The starting design is a nanobody set against a helical face of a YtzH-like protein from Sporolactobacillaceae. Its poses and outcomes are all computed, with no affinity measurement behind them.

Target: MSLTANDRLNLIKDILRTHHLDGAASSSEYQQLYRTAQTLINDSNEQVTNANETLQAISDYSAKGMSLSGYDDHITENKDNLNSWLQTLNHNHPSKGWFAQRL

Starting nanobody: EVQLAESGGGLVEPGGSLRLSCAASGRISGIIFSGWGRQAPGKQRELVATIYLSGNTEYVDSVKGRFTISRDNAKNTVYLQMNSLKPEDTAVYYCNALYFNDGGPPEESWGQGTQVTVSS

Co-folded model of the target and the binder:
Amino acid sequence: MSLTANDRLNLIKDILRTHHLDGAASSSEYQQLYRTAQTLINDSNEQVTNANETLQAISDYSAKGMSLSGYDDHITENKDNLNSWLQTLNHNHPSKGWFAQRL
Amino acid sequence: EVQLAESGGGLVEPGGSLRLSCAASGRISGIIFSGWGRQAPGKQRELVATIYLSGNTEYVDSVKGRFTISRDNAKNTVYLQMNSLKPEDTAVYYCNALYFNDGGPPEESWGQGTQVTVSS
């Protein structure tokens, strides 16, 4: 079963919340976040109004997170961004509140 | 794989300018960001400027307003314009790229480095 746009947004939010709460991330979490954000950005059949700039920022954050060679406090330096991105994605989810769809 | 070749380093007086170039070849369609790092004597390498696939850029605070990263996609080349150079900028500068190969985990390439020396 292929993932819907809402499924992908929920996955992004879950990963961002984990990064924000735990202050730690793995390379596989960054990879998953990057690929999921890019899929939403590139999918011409899906509409995520006012979220494209935020998805681009999340994609950039994920790309940098996959490179651990030059950055120490990636999550800490992005704590405010993580919050802001989550708020933006909550306002621009497809049709229904994403909390109501967690069955 | 992505191969990276730097050029443009040299000796310059404080307050001077240099432009570094990094030509990328190989599997360049998989690049998801490019950047410049530097390693000063006795210090660890640090990324100082990054340009993402989106075109967004980031800088470490010590170079903001003085260094500018840019990209020419037609030439597969990334540049670092360094203005108002200070002795503290003396380092070997390395071009860097993060990229995906055939669906595996991302890989990171670094160039061989180019020396920048800022000396009165």
């Amino acid at each position: 079963m292929s993932l819907t746009a809402n499924d992908r947004l929920n996955l992004i939010k879950d990963i961002l919340r984990t990064h924000h709460l735990d202050g730690a991330a793995s390379s596989s979490e960054y990879q998953q976040l990057y690929r999921t954000a890019q899929t939403l950005i590139n999918d011409s059949n899906e509409q995520v109004t006012n979220a494209n700039e935020t998805l681009q920022a999340i994609s950039d954050y994920s790309a940098k997170g996959m490179s651990l060679s030059g950055y120490d406090d990636h999550i800490t330096e992005n704590k405010d961004n993580l919050n802001s991105w989550l708020q933006t994605l909550n306002h621009n989810h497809p049709s229904k509140g994403w909390f109501a769809q967690r069955l | 794989e992505v191969q990276l070749a730097e050029s443009g380093g040299g000796l310059v007086e404080p307050g001077g300018s240099l432009r570094l170039s990094c030509a990328a070849s190989g599997r360049i369609s998989g690049i998801i960001f490019s950047g410049w790092g530097r390693q000063a004597p006795g210090k660890q390498r640090e990324l100082v400027a990054t340009i993402y696939l989106s075109g967004n850029t980031e800088y470490v605070d010590s170079v903001k307003g003085r260094f500018t990263i840019s990209r020419d996609n037609a030439k597969n080349t990334v540049y670092l314009q360094m203005n108002s150079l200070k002795p503290e900028d003396t380092a070997v500068y390395y071009c860097n790229a993060l990229y995906f190969n055939d669906g595996g985990p991302p890989e990171e390439s670094w160039g061989q480095g180019t020396q920048v020396t800022v000396s009165s």

Numbering runs sequentially along each chain, not by an antibody scheme. From CDR1, Ile32 packs against the target's Tyr34 and Ala63, and Phe33 against Ala63, Lys64 and Ser67. From CDR2, Tyr52 lies over the target's Asp60, Ala63 and Lys64, Ser54 and Asn56 hydrogen-bond to Asp60, and Glu58 forms a salt bridge with Lys64. From CDR3, Leu98, Phe100 and Pro106 surround the target's Met66, Gly104's backbone hydrogen-bonds to Arg35, and Glu108 to Ser67 and Ser69.

Every swap is in the nanobody, and each mutant is built on and compared with the working design, the best so far.

What does I32L+F33L+S54T do?

Prediction: The mutant is a poorer predicted binder. It cannot be placed reliably, so its new contacts are unknown. The swaps reshape two hydrophobic side chains over the target's Ala63 and add a methyl beside the hydroxyl that bonds to Asp60. Any of them could disturb the fit.

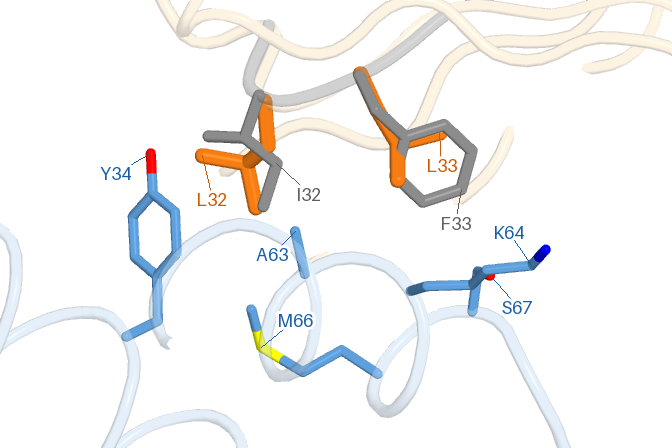
I32L+F33L near the target's Tyr34, Ala63 and Lys64, with old side chains gray, new ones orange and target residues blue. Each close-up shows one of several predicted models, with close polar atoms joined by dashes; the text counts only contacts that most of the models share.

How does F33L+T50D+F100T fare?

Prediction: The modelled interaction gets weaker. Asp50 gains a salt bridge to the target's Lys64, but Leu33 keeps only Lys64, and Thr100 loses the ring's packing on Tyr34, Arg35 and Met66. The nanobody's Glu108 also drops its bond to Ser67. One new charge pair apparently cannot repay these losses.

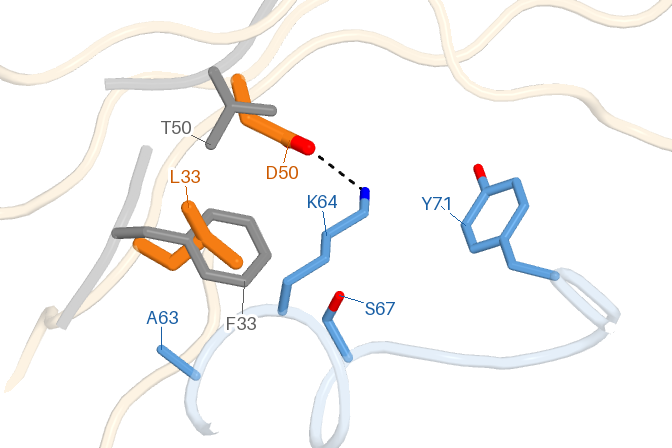
F33L+T50D beside the target's Ala63, Lys64 and Ser67.

What about I32P+Y52W+E58Q?

Prediction: This is predicted to be strongly deleterious, and no dependable pose emerges. Gln58 lacks the charge that paired with the target's Lys64, proline constrains CDR1, and tryptophan enlarges the ring over Asp60. Their effects cannot be separated here.

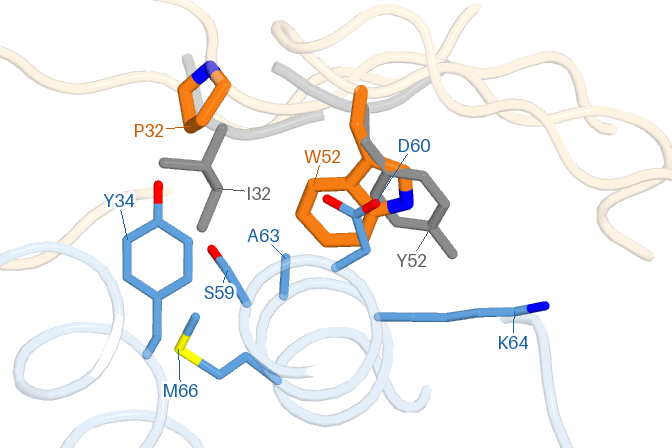
Y52W+I32P, overlaid on the earlier pose, near the target's Tyr34, Asp60 and Ala63.

What happens with L98K alone?

Prediction: The modelled interaction gets much weaker. Leu98 packed against the target's Met66, and with lysine the placement becomes uncertain. A charge is probably costly against this nonpolar side chain, where it would have to shed water.

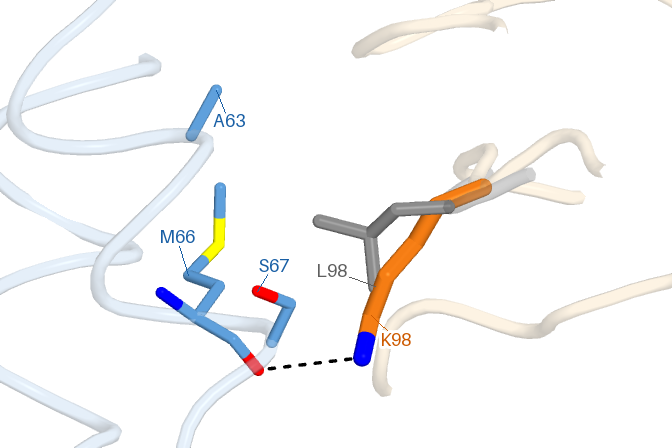
L98K beside the target's Ala63, Met66 and Ser67.

Where does F33K+Y52E+P105G lead?

Prediction: It gives a far poorer predicted binder, with no settled pose. Two rings that covered the target's Ala63 and Lys64 become charges, potentially putting lysine near Lys64 and glutamate near Asp60. Repulsion is plausible, though replacing Pro105, which only grazed Gln31, may also loosen CDR3.

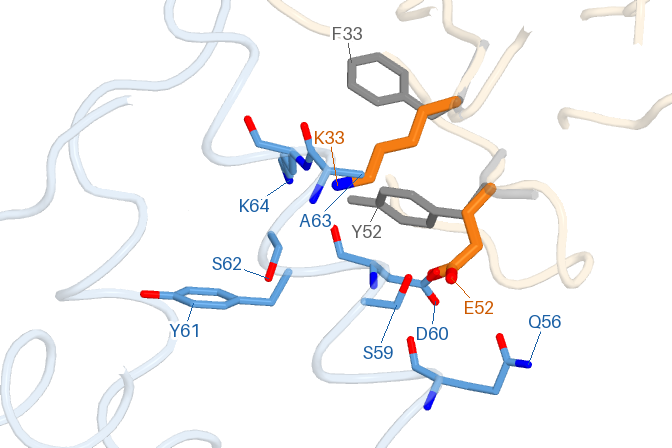
F33K+Y52E, overlaid on the earlier pose, near the target's Asp60, Ala63 and Lys64.

And L98R?

Prediction: Arginine is predicted to be strongly deleterious. Leucine's packing on the target's Met66 gives way to no arrangement that can be trusted. Together with lysine, this suggests the spot rejects long, positive side chains.

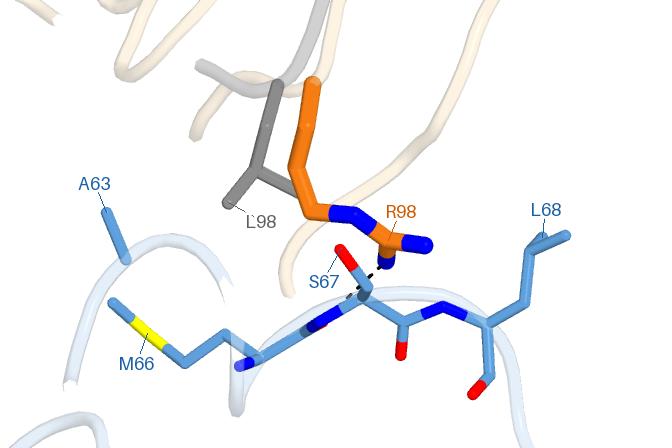
L98R near the target's Met66, Ser67 and Leu68.

What comes of F33T+L98F+E108Y?

Prediction: The mutant is a better predicted binder and becomes the working design. Phe98 keeps the target's Met66 and adds Ser67, while Thr33 merely brushes Ala63 and Tyr108 trades glutamate's hydrogen bonds for a light touch on Ser67. The nanobody's Ile32 now reaches Met66, and Glu58 packs against Lys64. Fuller nonpolar cover of Met66 may explain the gain, but no single swap can claim it.

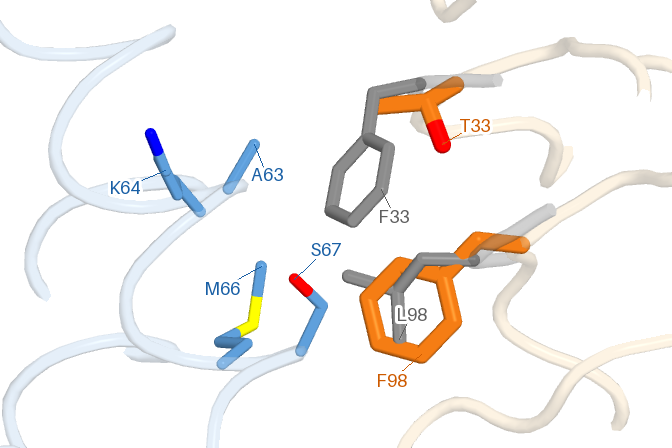
L98F+F33T beside the target's Ala63, Met66 and Ser67.

What does P105R do?

Prediction: The modelled interaction gets stronger, and the swap is kept. Proline skimmed the target's Gln31, and arginine finds no lasting partner, but the neighbouring Gly104 regains its backbone hydrogen bond to the target's Arg35. The benefit seems indirect, perhaps from letting the loop settle differently.

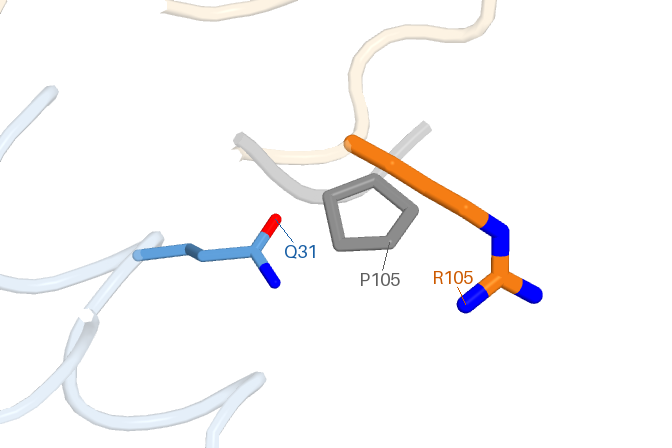
P105R near the target's Gln31.

How about Y52L+L53I+S54G?

Prediction: The result is a much poorer predicted binder whose position is unresolved. It gives up both the ring and the serine hydroxyl that met the target's Asp60, and reshapes a leucine lying loosely by Tyr34 and Gln38. Stripping two contacts from one patch may be too much.

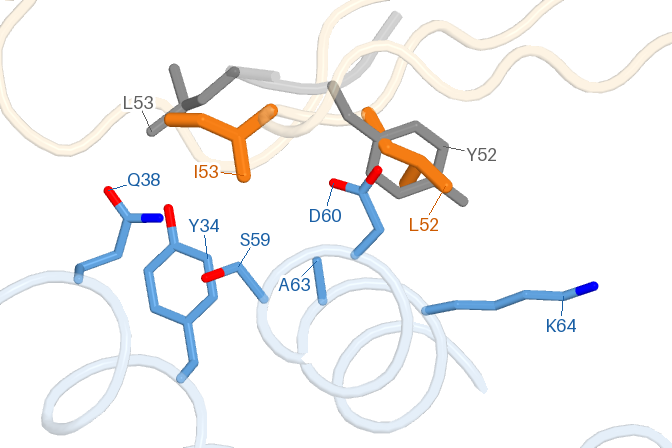
Y52L+L53I near the target's Tyr34, Asp60 and Lys64.

What happens with Y52N by itself?

Prediction: The modelled interaction weakens sharply, leaving no reliable pose. Tyr52 spanned the target's Asp60, Ala63 and Lys64. Asparagine can hydrogen-bond but covers far less surface, which suggests that the broad ring is what matters.

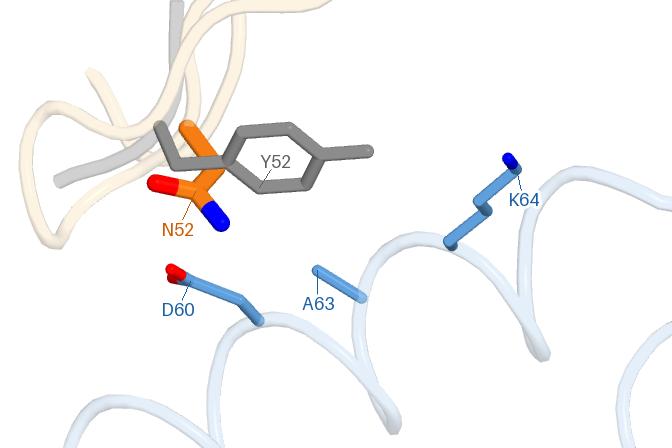
Y52N, overlaid on the earlier pose, by the target's Asp60, Ala63 and Lys64.

How does Y52D+L53E+F98I turn out?

Prediction: The combination is predicted to be highly deleterious, and its contacts cannot be read. Two acids arrive near the target's Asp60, while the rings on that patch and on Met66 and Ser67 disappear. Isoleucine cannot be judged in this company.

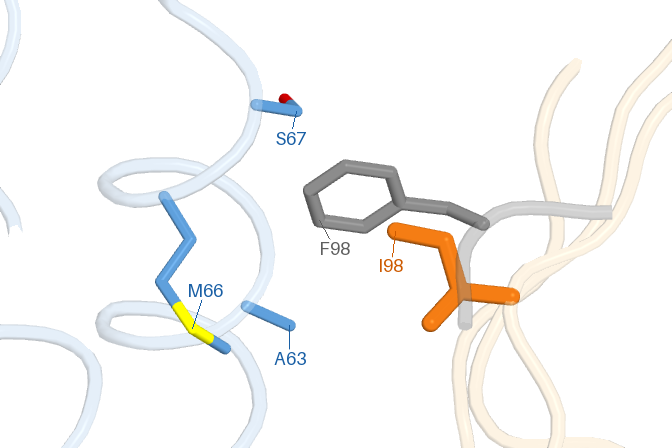
F98I, overlaid on the earlier pose, by the target's Ala63, Met66 and Ser67.

What about L53P?

Prediction: Proline is predicted to be beneficial and joins the working design. Leucine hardly reached the target's Tyr34 and Gln38, whereas proline packs against Tyr34, Asp60 and Ala63. The nanobody's Ser54 adds a backbone hydrogen bond to Asp60, though Tyr52 lets go of Ala63. The compact, rigid ring probably holds CDR2 closer to the helix.

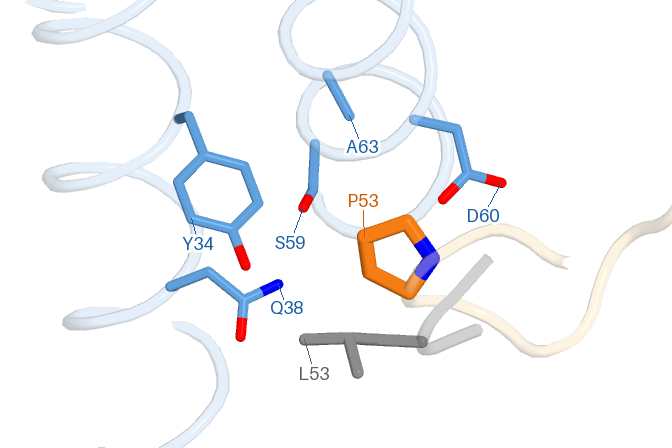
L53P among the target's Tyr34, Asp60 and Ala63.

What follows from T33G?

Prediction: This mutant is a far poorer predicted binder. Threonine only grazed the target's Ala63, and glycine makes no persistent contact. So small a loss does not explain the drop; extra flexibility in CDR1 might.

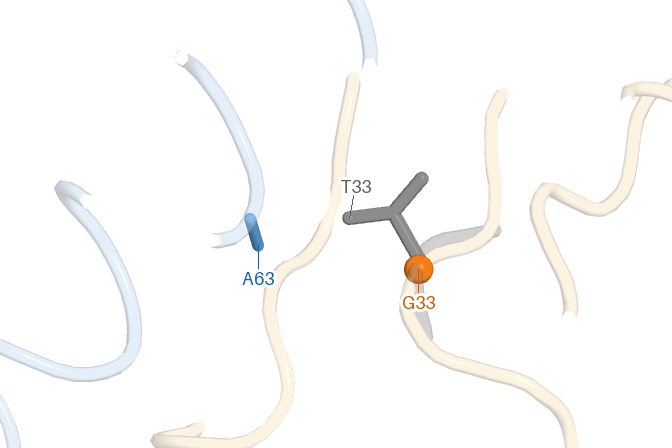
T33G near the target's Ala63.

What does F100Y change?

Prediction: The swap is predicted to be neutral, and Phe100 stays. Tyrosine retains the target's Tyr34 and Arg35 but loses Gln31 and Met66, and the nanobody's Pro106 also leaves Met66. Packing against Tyr34 and Arg35 may be the ring's main job.

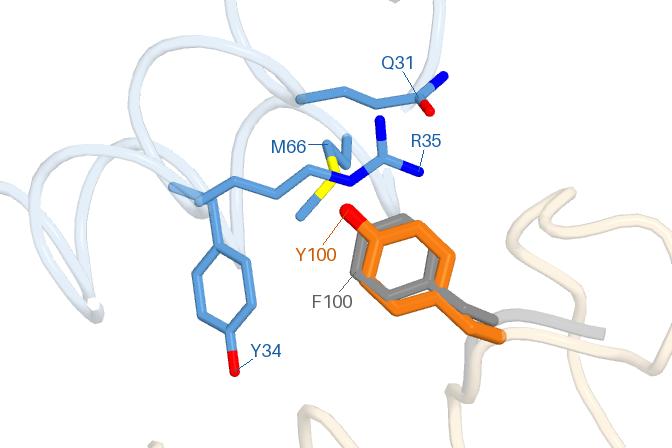
F100Y among the target's Gln31, Tyr34, Arg35 and Met66.

And Y52W on its own?

Prediction: The modelled interaction is essentially unchanged, so Tyr52 remains. Tryptophan keeps the target's Asp60 and Lys64 and adds Ala63. Either large ring seems to serve, hinting that the other swaps hurt the earlier tryptophan mutant, although its background differed.

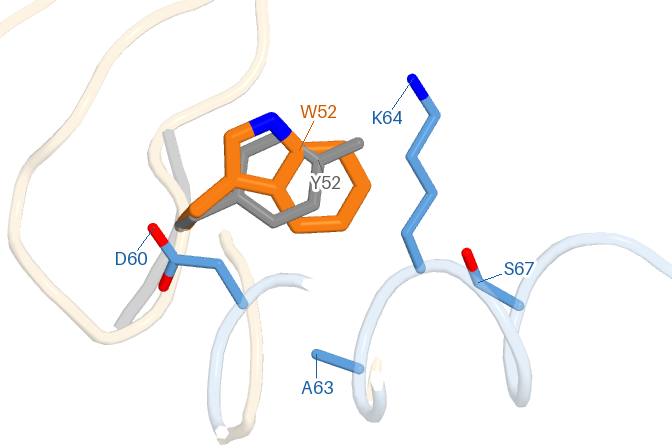
Y52W beside the target's Asp60, Ala63 and Lys64.

What is the effect of T33P+S54G+G104N?

Prediction: The modelled interaction becomes much weaker, with no clear placement. Gly54 has no hydroxyl for the target's Asp60, Asn104 may alter the backbone that bonds to Arg35, and Pro33 may distort CDR1. The blame cannot be divided.

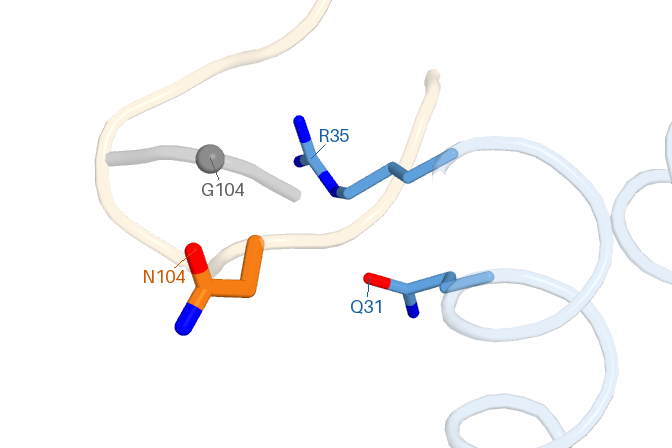
G104N, overlaid on the earlier pose, near the target's Gln31 and Arg35.

The best design overall carries F33T+L53P+L98F+P105R+E108Y. It is a far better predicted binder than the start, with a confidently modelled interface.

Final nanobody: EVQLAESGGGLVEPGGSLRLSCAASGRISGIITSGWGRQAPGKQRELVATIYPSGNTEYVDSVKGRFTISRDNAKNTVYLQMNSLKPEDTAVYYCNAFYFNDGGRPEYSWGQGTQVTVSS

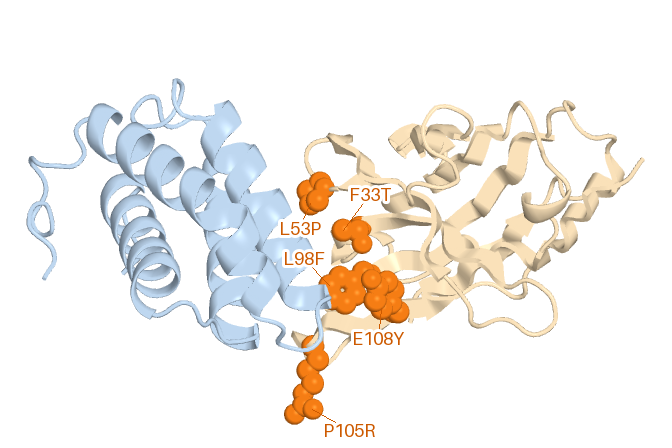
The final complex, with the target pale blue, the nanobody pale orange and side chains that differ from the start as orange spheres.

So what does this target want? The predictions favor nonpolar cover around its Met66 and Tyr34, supplied by the nanobody's Ile32, Phe98, Phe100 and Pro106, with Tyr108 against Ser67 and tyrosine tolerated at 100. Over the target's Asp60 and Lys64, they favor a large aromatic at 52, with a compact proline beside it at 53.

The best design also keeps hydrogen bonds from Ser54 and Asn56 to the target's Asp60, an acid at 58 for Lys64, and Gly104's backbone bond to Arg35, though none was tested alone. At 105, arginine is favored over proline without a steady contact of its own. The clearest things to avoid, by these predictions, are positive charge at 98, a small polar side chain at 52 and glycine at 33.